# Fitting a helical minibinder to the loops of GreA

This site on the transcription elongation factor GreA from Eubacteriales poses a problem of mixed chemistry. Prolines and other nonpolar side chains lie among acidic residues and exposed loop backbone, so a binder has to cover the greasy parts without stranding polar groups that would otherwise bond to water.

Target sequence: MAENKRLVVTREGLQKMKEELEYKETTEKMRIAEQLKVAISYGDLSENAEYDAAKNDQAALEQRITELRAMIENAVVVDESKINTDAVNFGTRVTIVDVDDEDEEEEEYVIVGTSESDPANGKLSNESPVGAALIGAHIGETVTAVTPGGVRRLRVVNIAL

Starting minibinder: GLTREEREALLEHIMNVYRYNLEKLETEKERKKQAKAVAKLQGVDAEDMYEVVKEAVEILRNQ

This is the structural model for those sequences.
Amino acid sequence: MAENKRLVVTREGLQKMKEELEYKETTEKMRIAEQLKVAISYGDLSENAEYDAAKNDQAALEQRITELRAMIENAVVVDESKINTDAVNFGTRVTIVDVDDEDEEEEEYVIVGTSESDPANGKLSNESPVGAALIGAHIGETVTAVTPGGVRRLRVVNIAL
Amino acid sequence: GLTREEREALLEHIMNVYRYNLEKLETEKERKKQAKAVAKLQGVDAEDMYEVVKEAVEILRNQ
Repeated sequence: MAENKRLVVTREGLQKMKEELEYKETTEKMRIAEQLKVAISYGDLSENAEYDAAKNDQAALEQRITELRAMIENAVVVDESKINTDAVNFGTRVTIVDVDDEDEEEEEYVIVGTSESDPANGKLSNESPVGAALIGAHIGETVTAVTPGGVRRLRVVNIAL
Repeated sequence: GLTREEREALLEHIMNVYRYNLEKLETEKERKKQAKAVAKLQGVDAEDMYEVVKEAVEILRNQ
């Protein structure tokens, strides 16, 4: 069940995980415990929507706490001072263009570890098909990413920090 | 349209991407935003991806 897989993170990423864990173990845990206490005071738990909602929140909180602890335990911090922009790598900000896209729309992502993945906010896992295909690429290079949804041919336009 | 094989592969992908970050799919607004971004990365239709994301959330929340 629990994988002892190393999670590569930045120092900032690890700090944010630790801050989230502390907040959830203290503030959120107490808030939900109070919600349960209030819901129980209404009696009749079998028809108590507030109790059901609070129990669901409690379960989700406990799951997230367990996940955060595992991620922190398995985290390996990359030395950000050693990151350069000669090639796409963990921690670099890469700009790409789909070579088959007539509009040549540029897409920009920061390459992060899977625990920090957030595609909607431009954080792309180095383990994802597109992220993995980009690792090691230089400006001007076209890479092929074989994804579950098909094949994308992507040209690296820029690499920065 | 996704084929059944494409849908199953995308489902597995979404579950892996958000395994440690399920809170990023907490609301319908967040699910739609994430689905649009992932659909672009995968080269698939955003509505098809949104349906996959909804299924993935149900599976992950029941584990």

The starting binder laid two helices against the site. Its first helix reached the target's Pro119, Pro129 and Pro148, and its second ran past Ala120 to Tyr109, Leu124 and Val130. Each variant was made from the working design, the best up to that point, and compared with it. Nothing here was measured at the bench; all structures and binding effects are computational predictions.

## 1. Y20W and K40R

With Y20W and K40R, the binder was predicted to be poorer than the working design. Tyr20 had touched the target's Met71 and made a backbone hydrogen bond with its Arg64, whereas tryptophan lay against target Thr114. The binder's neighbouring Asn21 lost its hydrogen bonds to the backbone of target Thr114 and Ser115. Arg40 extended the lysine's salt bridge with target Glu105 to Glu107, but the pair was dropped.

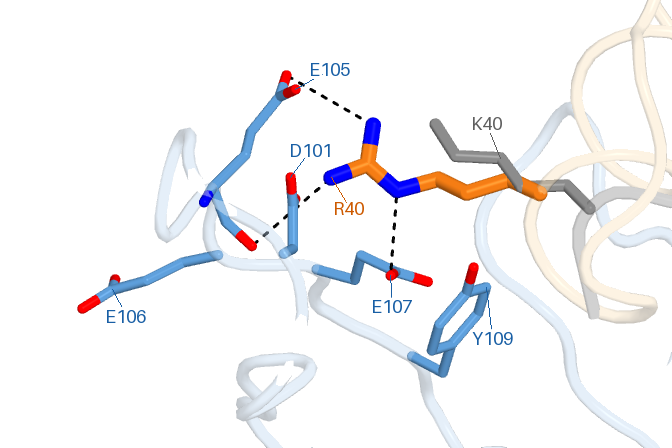
K40R near target Glu105, Glu107 and Tyr109, with the old side chain gray, the new one orange and target residues blue. Only one of the repeated predictions is pictured each time, with dashes for its possible hydrogen bonds; a bond that most other predictions lack is treated as absent in the text.

## 2. Q34F

Swapping in Q34F left a weaker binder in the model. Gln34 had hydrogen-bonded to the target's Asp118 and Ala120 backbone. Phenylalanine gave up those bonds for contact with target Pro119, and binder Tyr20 lost its touch on target Met71. In this setting, the ring apparently did not repay what was lost.

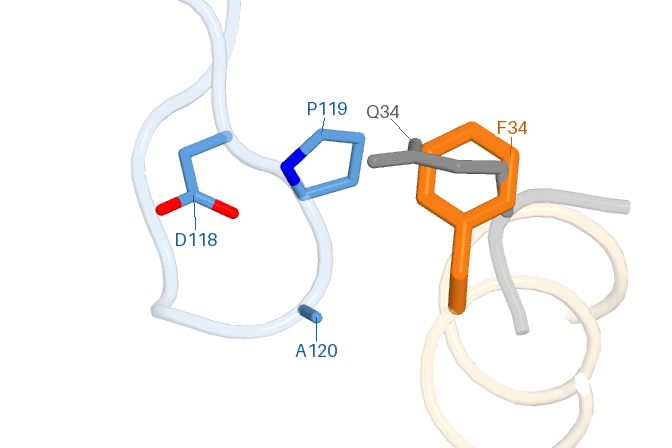
Q34F beside target Asp118, Pro119 and Ala120.

## 3. K24E and V44I

K24E with V44I produced far looser predicted binding, and the complex could not be modelled reliably. Lys24 had formed a salt bridge with target Asp118, while Val44 rested on target Gly149. Putting a carboxylate beside the aspartate is a plausible cause, although the extra bulk at 44 was never tested separately.

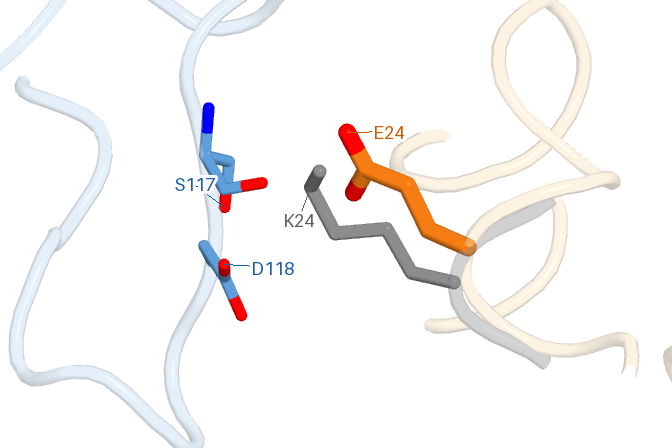
K24E near target Ser117 and Asp118, with the variant laid onto the earlier pose.

## 4. V38I

The V38I variant was judged worse in computed binding. Both side chains touched target Pro119, so the extra carbon found no new partner. Meanwhile, binder Tyr18 came off that proline and Asn21 lost its bond to the target's Thr114 backbone. I read this as a snug spot where added bulk disturbs the neighbours.

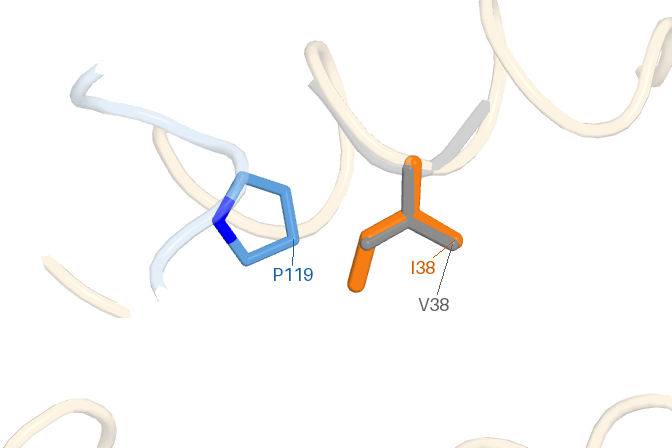
V38I against target Pro119.

## 5. Q42I

The Q42I mutant was expected to bind more avidly and became the working design. Isoleucine gave up the glutamine's side-chain hydrogen bond to target Thr147 but kept the backbone bond and the close fit against that residue. The amide's bond was evidently dispensable, and a branched hydrocarbon may have covered the threonine at a lower cost in shed water.

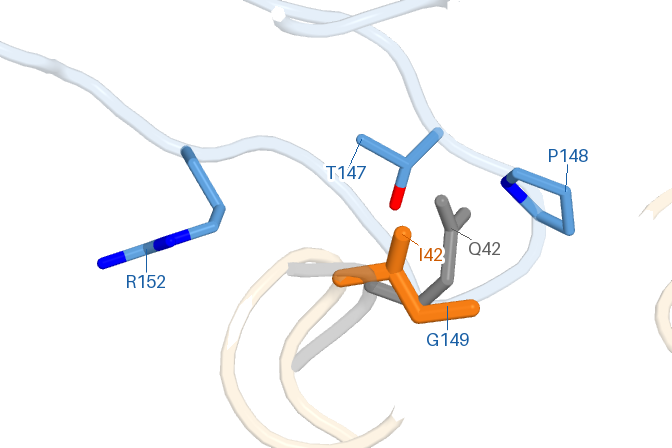
Q42I among target Thr147, Pro148, Gly149 and Arg152.

## 6. K40R

K40R, now alone, was predicted to be on par with the working design, so lysine stayed. Arginine again paired with target Glu105 and Glu107 and kept the backbone bond with target Arg152. Additional ion pairing often earns little where water competes for the charges. This result cast suspicion on Y20W in variant 1, though the background had since changed.

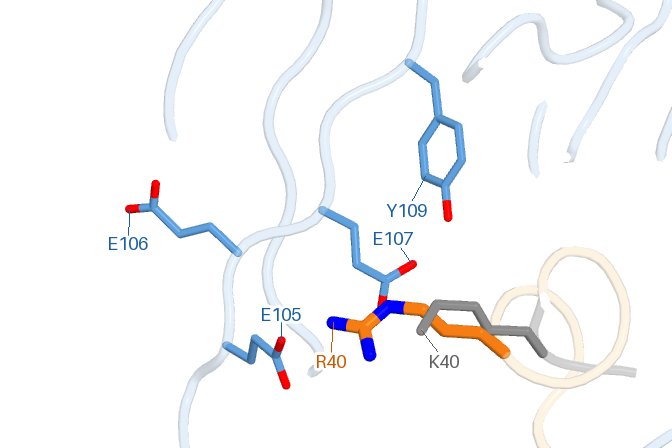
K40R facing target Glu105, Glu106, Glu107 and Tyr109.

## 7. H13Y

Introducing H13Y weakened the modelled binding. Histidine and tyrosine both lay against target Pro129 and Pro148, and nothing changed elsewhere. The smaller ring may suit that space better, but the contacts did not explain the difference.

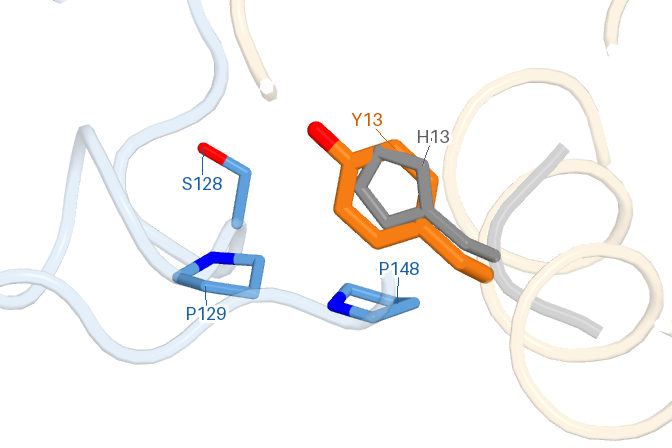
H13Y beside target Ser128, Pro129 and Pro148.

## 8. Y20V

Y20V gave much looser computed binding. In the working design, Tyr20 spanned the target's Met71, Thr114 and Ser115 and made a backbone bond with Arg64. Valine only grazed Arg64 and Thr114. The binder's Val17 and Tyr18 also left target Pro119, and its Asn21 lost the bond to target Ser115, suggesting that the tyrosine helped seat this whole stretch of helix.

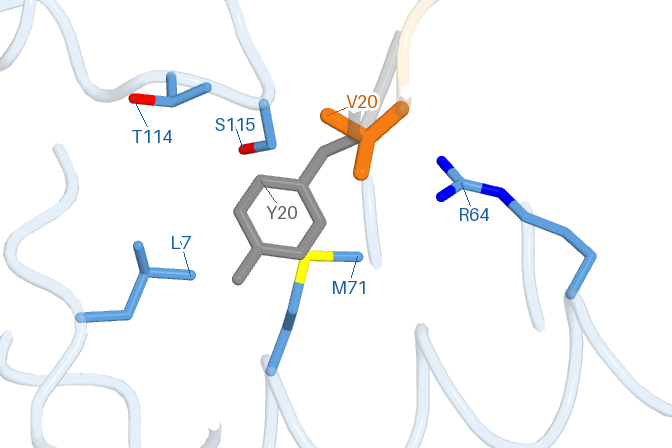
Y20V near target Arg64, Met71, Thr114 and Ser115.

## 9. Y20E and I42E

The variant combining Y20E and I42E was judged far worse in the prediction. Glu20 merely brushed target Ser115, and binder Val17 again left target Pro119. Glu42 kept the backbone bond with target Thr147, moved against Pro148 and added a main-chain bond to Gly149. Losing the tyrosine looked the likelier culprit, given variant 8, but the effects were not separated.

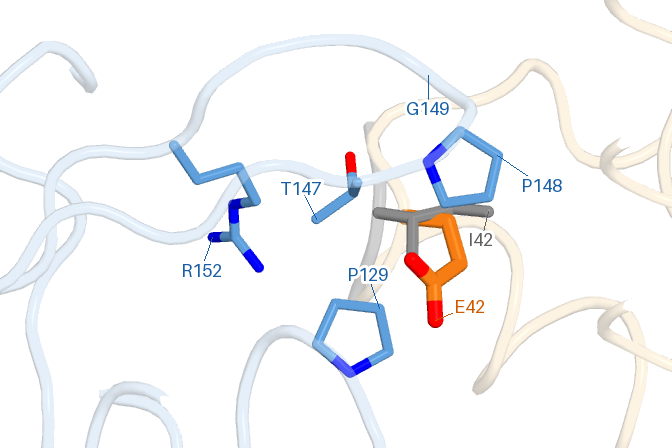
I42E among target Pro129, Thr147, Pro148, Gly149 and Arg152.

## 10. I42V

The I42V mutant was expected to bind about as well as the working design, which kept its isoleucine. Valine preserved the backbone bond and nonpolar contact with target Thr147 and also touched Pro148. The isoleucine's additional carbon therefore seemed to contribute little.

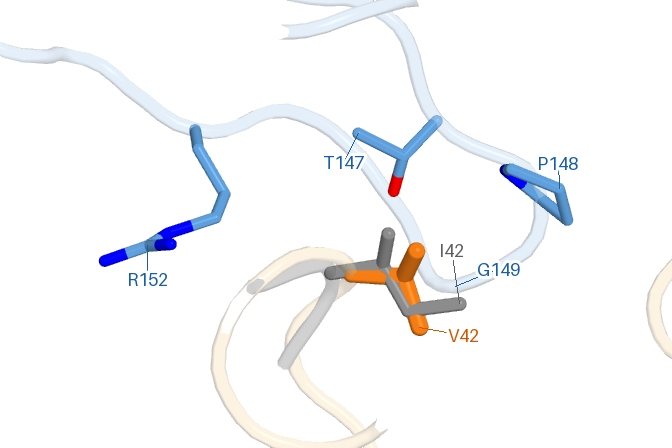
I42V beside target Thr147, Pro148, Gly149 and Arg152.

## 11. L41N

L41N made for a far poorer predicted binder, with no dependable placement on the target. Leu41 had nestled among the target's Tyr109, Leu124 and Val130 while making a backbone bond with Arg152. Asparagine is similar in size, but its amide would have to shed water to enter that largely nonpolar pocket. The leucine appeared to be an anchor.

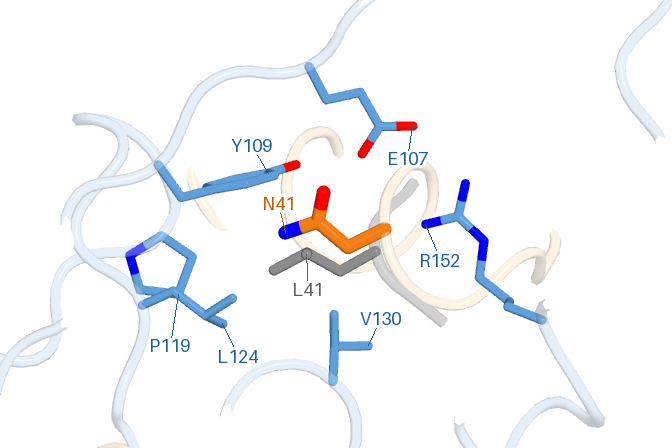
L41N near target Tyr109, Leu124, Val130 and Arg152, with the variant laid onto the earlier pose.

## 12. N21Y and Q34Y

With N21Y and Q34Y swapped in, the binder came out much weaker in the calculation, and its position was uncertain. Asn21 had bonded to the backbone of target Thr114 and Ser115, and Gln34 to target Asp118 and Ala120. Replacing both amides with bulky rings may have crowded this loop while undoing its hydrogen bonds, though neither replacement could be blamed alone.

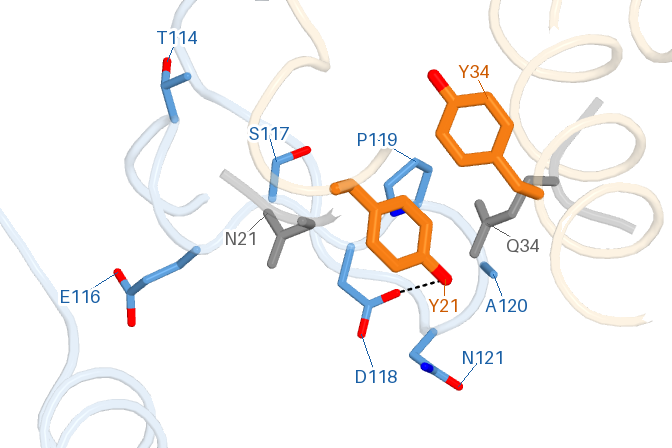
N21Y and Q34Y along target Thr114, Ser117, Asp118, Pro119 and Ala120.

## 13. Y20F and N21P

Y20F with N21P loosened the predicted binding. Phenylalanine retained only the tyrosine's contact with target Ser115. Proline, unable to donate the asparagine's hydrogen bonds, just skimmed target Ser117, and the binder's Lys24 lost its salt bridge with target Asp118. Proline may have distorted the helix, but the missing hydroxyl at 20 could also have mattered.

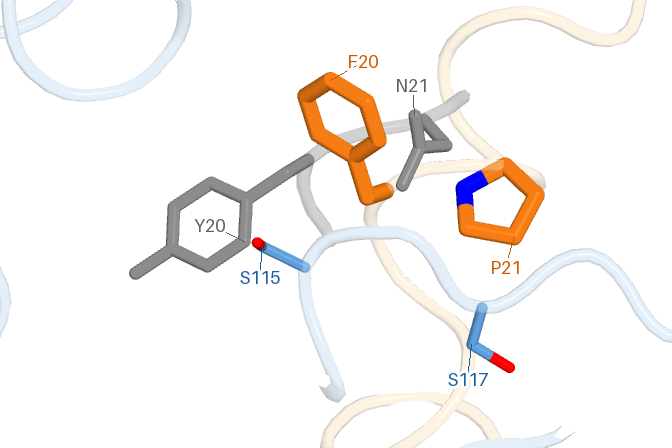
Y20F and N21P near target Ser115 and Ser117, with the old binder laid onto the new pose.

## 14. Y20E and I42L

The Y20E and I42L variant was judged far worse computationally and yielded no trustworthy complex. It replaced the ring lying across target Met71, Thr114 and Ser115, along with the isoleucine against target Thr147. Leucine is the milder change, so Y20E, shared with variant 9, was the more probable cause.

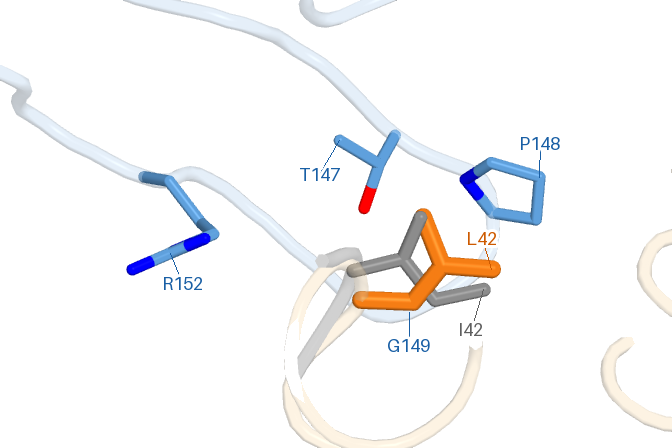
I42L near target Thr147, Pro148, Gly149 and Arg152, with the variant laid onto the earlier pose.

## 15. Q34R and L41D

The mutant carrying Q34R and L41D was expected to bind far less avidly, and the model could not place it convincingly. Arginine might in principle pair with target Asp118, the glutamine's former partner. Aspartate, however, would bring a charge into the leucine's pocket among target Tyr109, Leu124 and Val130. That probably dominated, since even neutral asparagine had fared badly there.

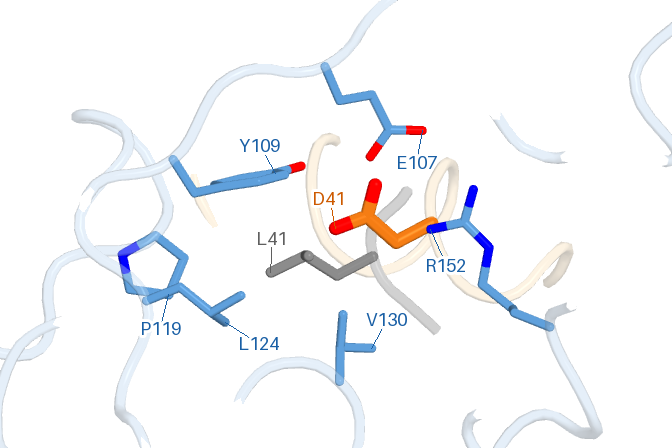
L41D near target Tyr109, Leu124, Val130 and Arg152, with the variant laid onto the earlier pose.

## 16. Q34F and I42E

Q34F with I42E gave a better predicted binder, which became the working design. Phe34 again traded hydrogen bonds to target Asp118 and Ala120 for contact with Pro119. Glu42 lay against target Pro129 and Pro148, kept the backbone bond with Thr147 and added one with Gly149. It formed no salt bridge, so its carbon stem and main chain may have mattered more than its charge.

The binder also shifted. Its Val17 moved from target Pro119 to Ser128, and its Arg19 came against target Arg31. Q34F had been unfavourable alone on the starting design, and I42E had previously accompanied Y20E, so neither could take sole credit. The new seating may be what suited the pair.

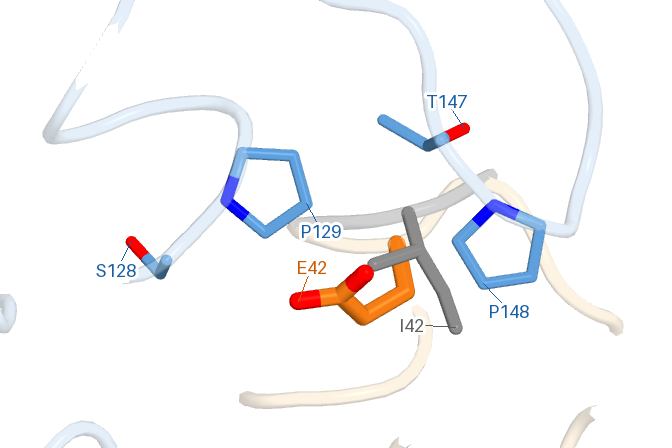
I42E beside target Ser128, Pro129, Thr147 and Pro148, with the old binder laid onto the new pose.

## 17. R19E

Swapping in R19E left the binder weaker in the model. Arg19 had rested against target Arg31 despite their like charges, so reversal looked attractive on paper. Glutamate instead ended up near another like charge, target Glu67. Binder Tyr20 lost its contact with target Tyr23 and its bond to the Ser115 backbone, and binder Lys33 lost its bond to target Asn121. The arginine may have been helping to hold the new seating.

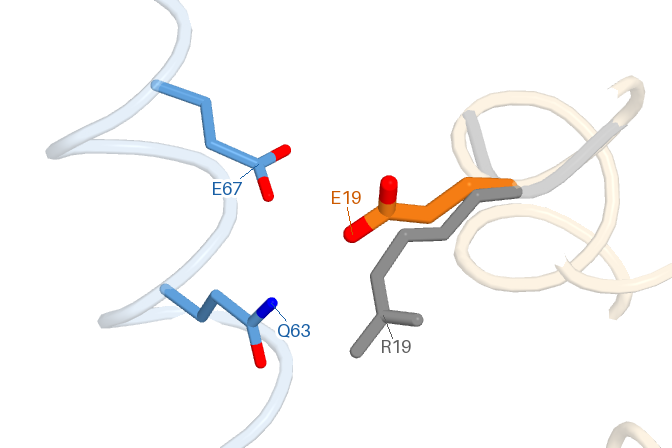
R19E near target Gln63 and Glu67, with the old binder laid onto the new pose.

## 18. Y20H and L41W

Y20H with L41W produced far looser predicted binding and no credible arrangement of the complex. Histidine replaced the tyrosine that reached target Tyr23 and Ser115, while tryptophan probably overfilled the leucine's pocket among target Tyr109, Leu124 and Val130. Either could have been responsible.

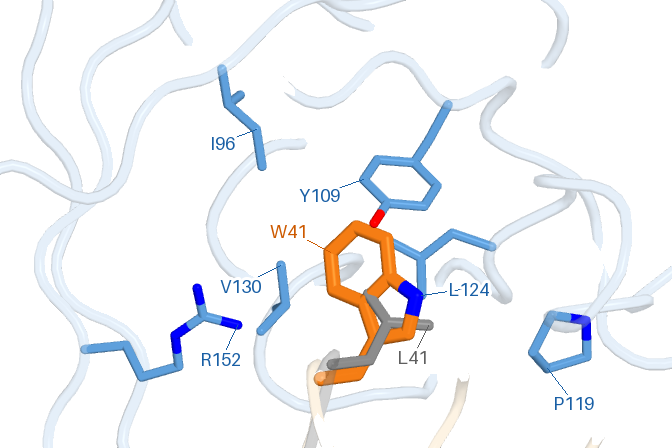
L41W among target Tyr109, Pro119, Leu124, Val130 and Arg152.

## The resulting design

The best design was variant 16, which differed from the start by Q34F and Q42E. It was predicted to bind far better than the starting minibinder, and its interface was modelled with confidence.

Final minibinder: GLTREEREALLEHIMNVYRYNLEKLETEKERKKFAKAVAKLEGVDAEDMYEVVKEAVEILRNQ

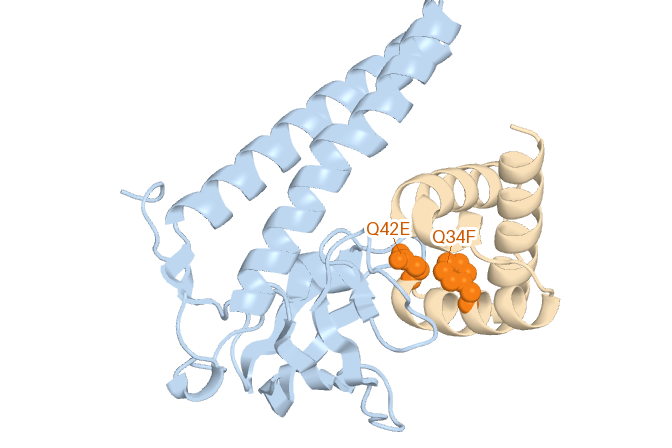
The final complex, with the target pale blue, the binder pale orange and side chains that differ from the start as orange spheres.

## What this target wants

The predictions favoured leucine at binder position 41, a medium-sized hydrocarbon in the pocket formed by target Tyr109, Leu124 and Val130. They also favoured tyrosine at 20, with its reach and capacity for hydrogen bonding, beside a small polar Asn21 at the target's Ser115 to Ser117 loop. Every variant altering these positions fared worse, although only L41N and Y20V were tested alone.

Against the target's prolines, the models preferred the binder's compact His13 and Val38 to larger relatives. Position 42 kept its backbone bond with target Thr147 in every well-defined complex and accepted isoleucine or valine. Glutamate there did best in partnership with Phe34 on target Pro119, so those two are best carried together. At 40, lysine and arginine served equally beside target Glu105 and Glu107.

The predictions argued against polar or oversized residues at 41, small or acidic ones at 20 and, less certainly, bulk or proline at 21 and an acid at 24. They also cautioned against reversing a charge, as at binder Arg19, merely because its nearest neighbour on the target carries the same sign.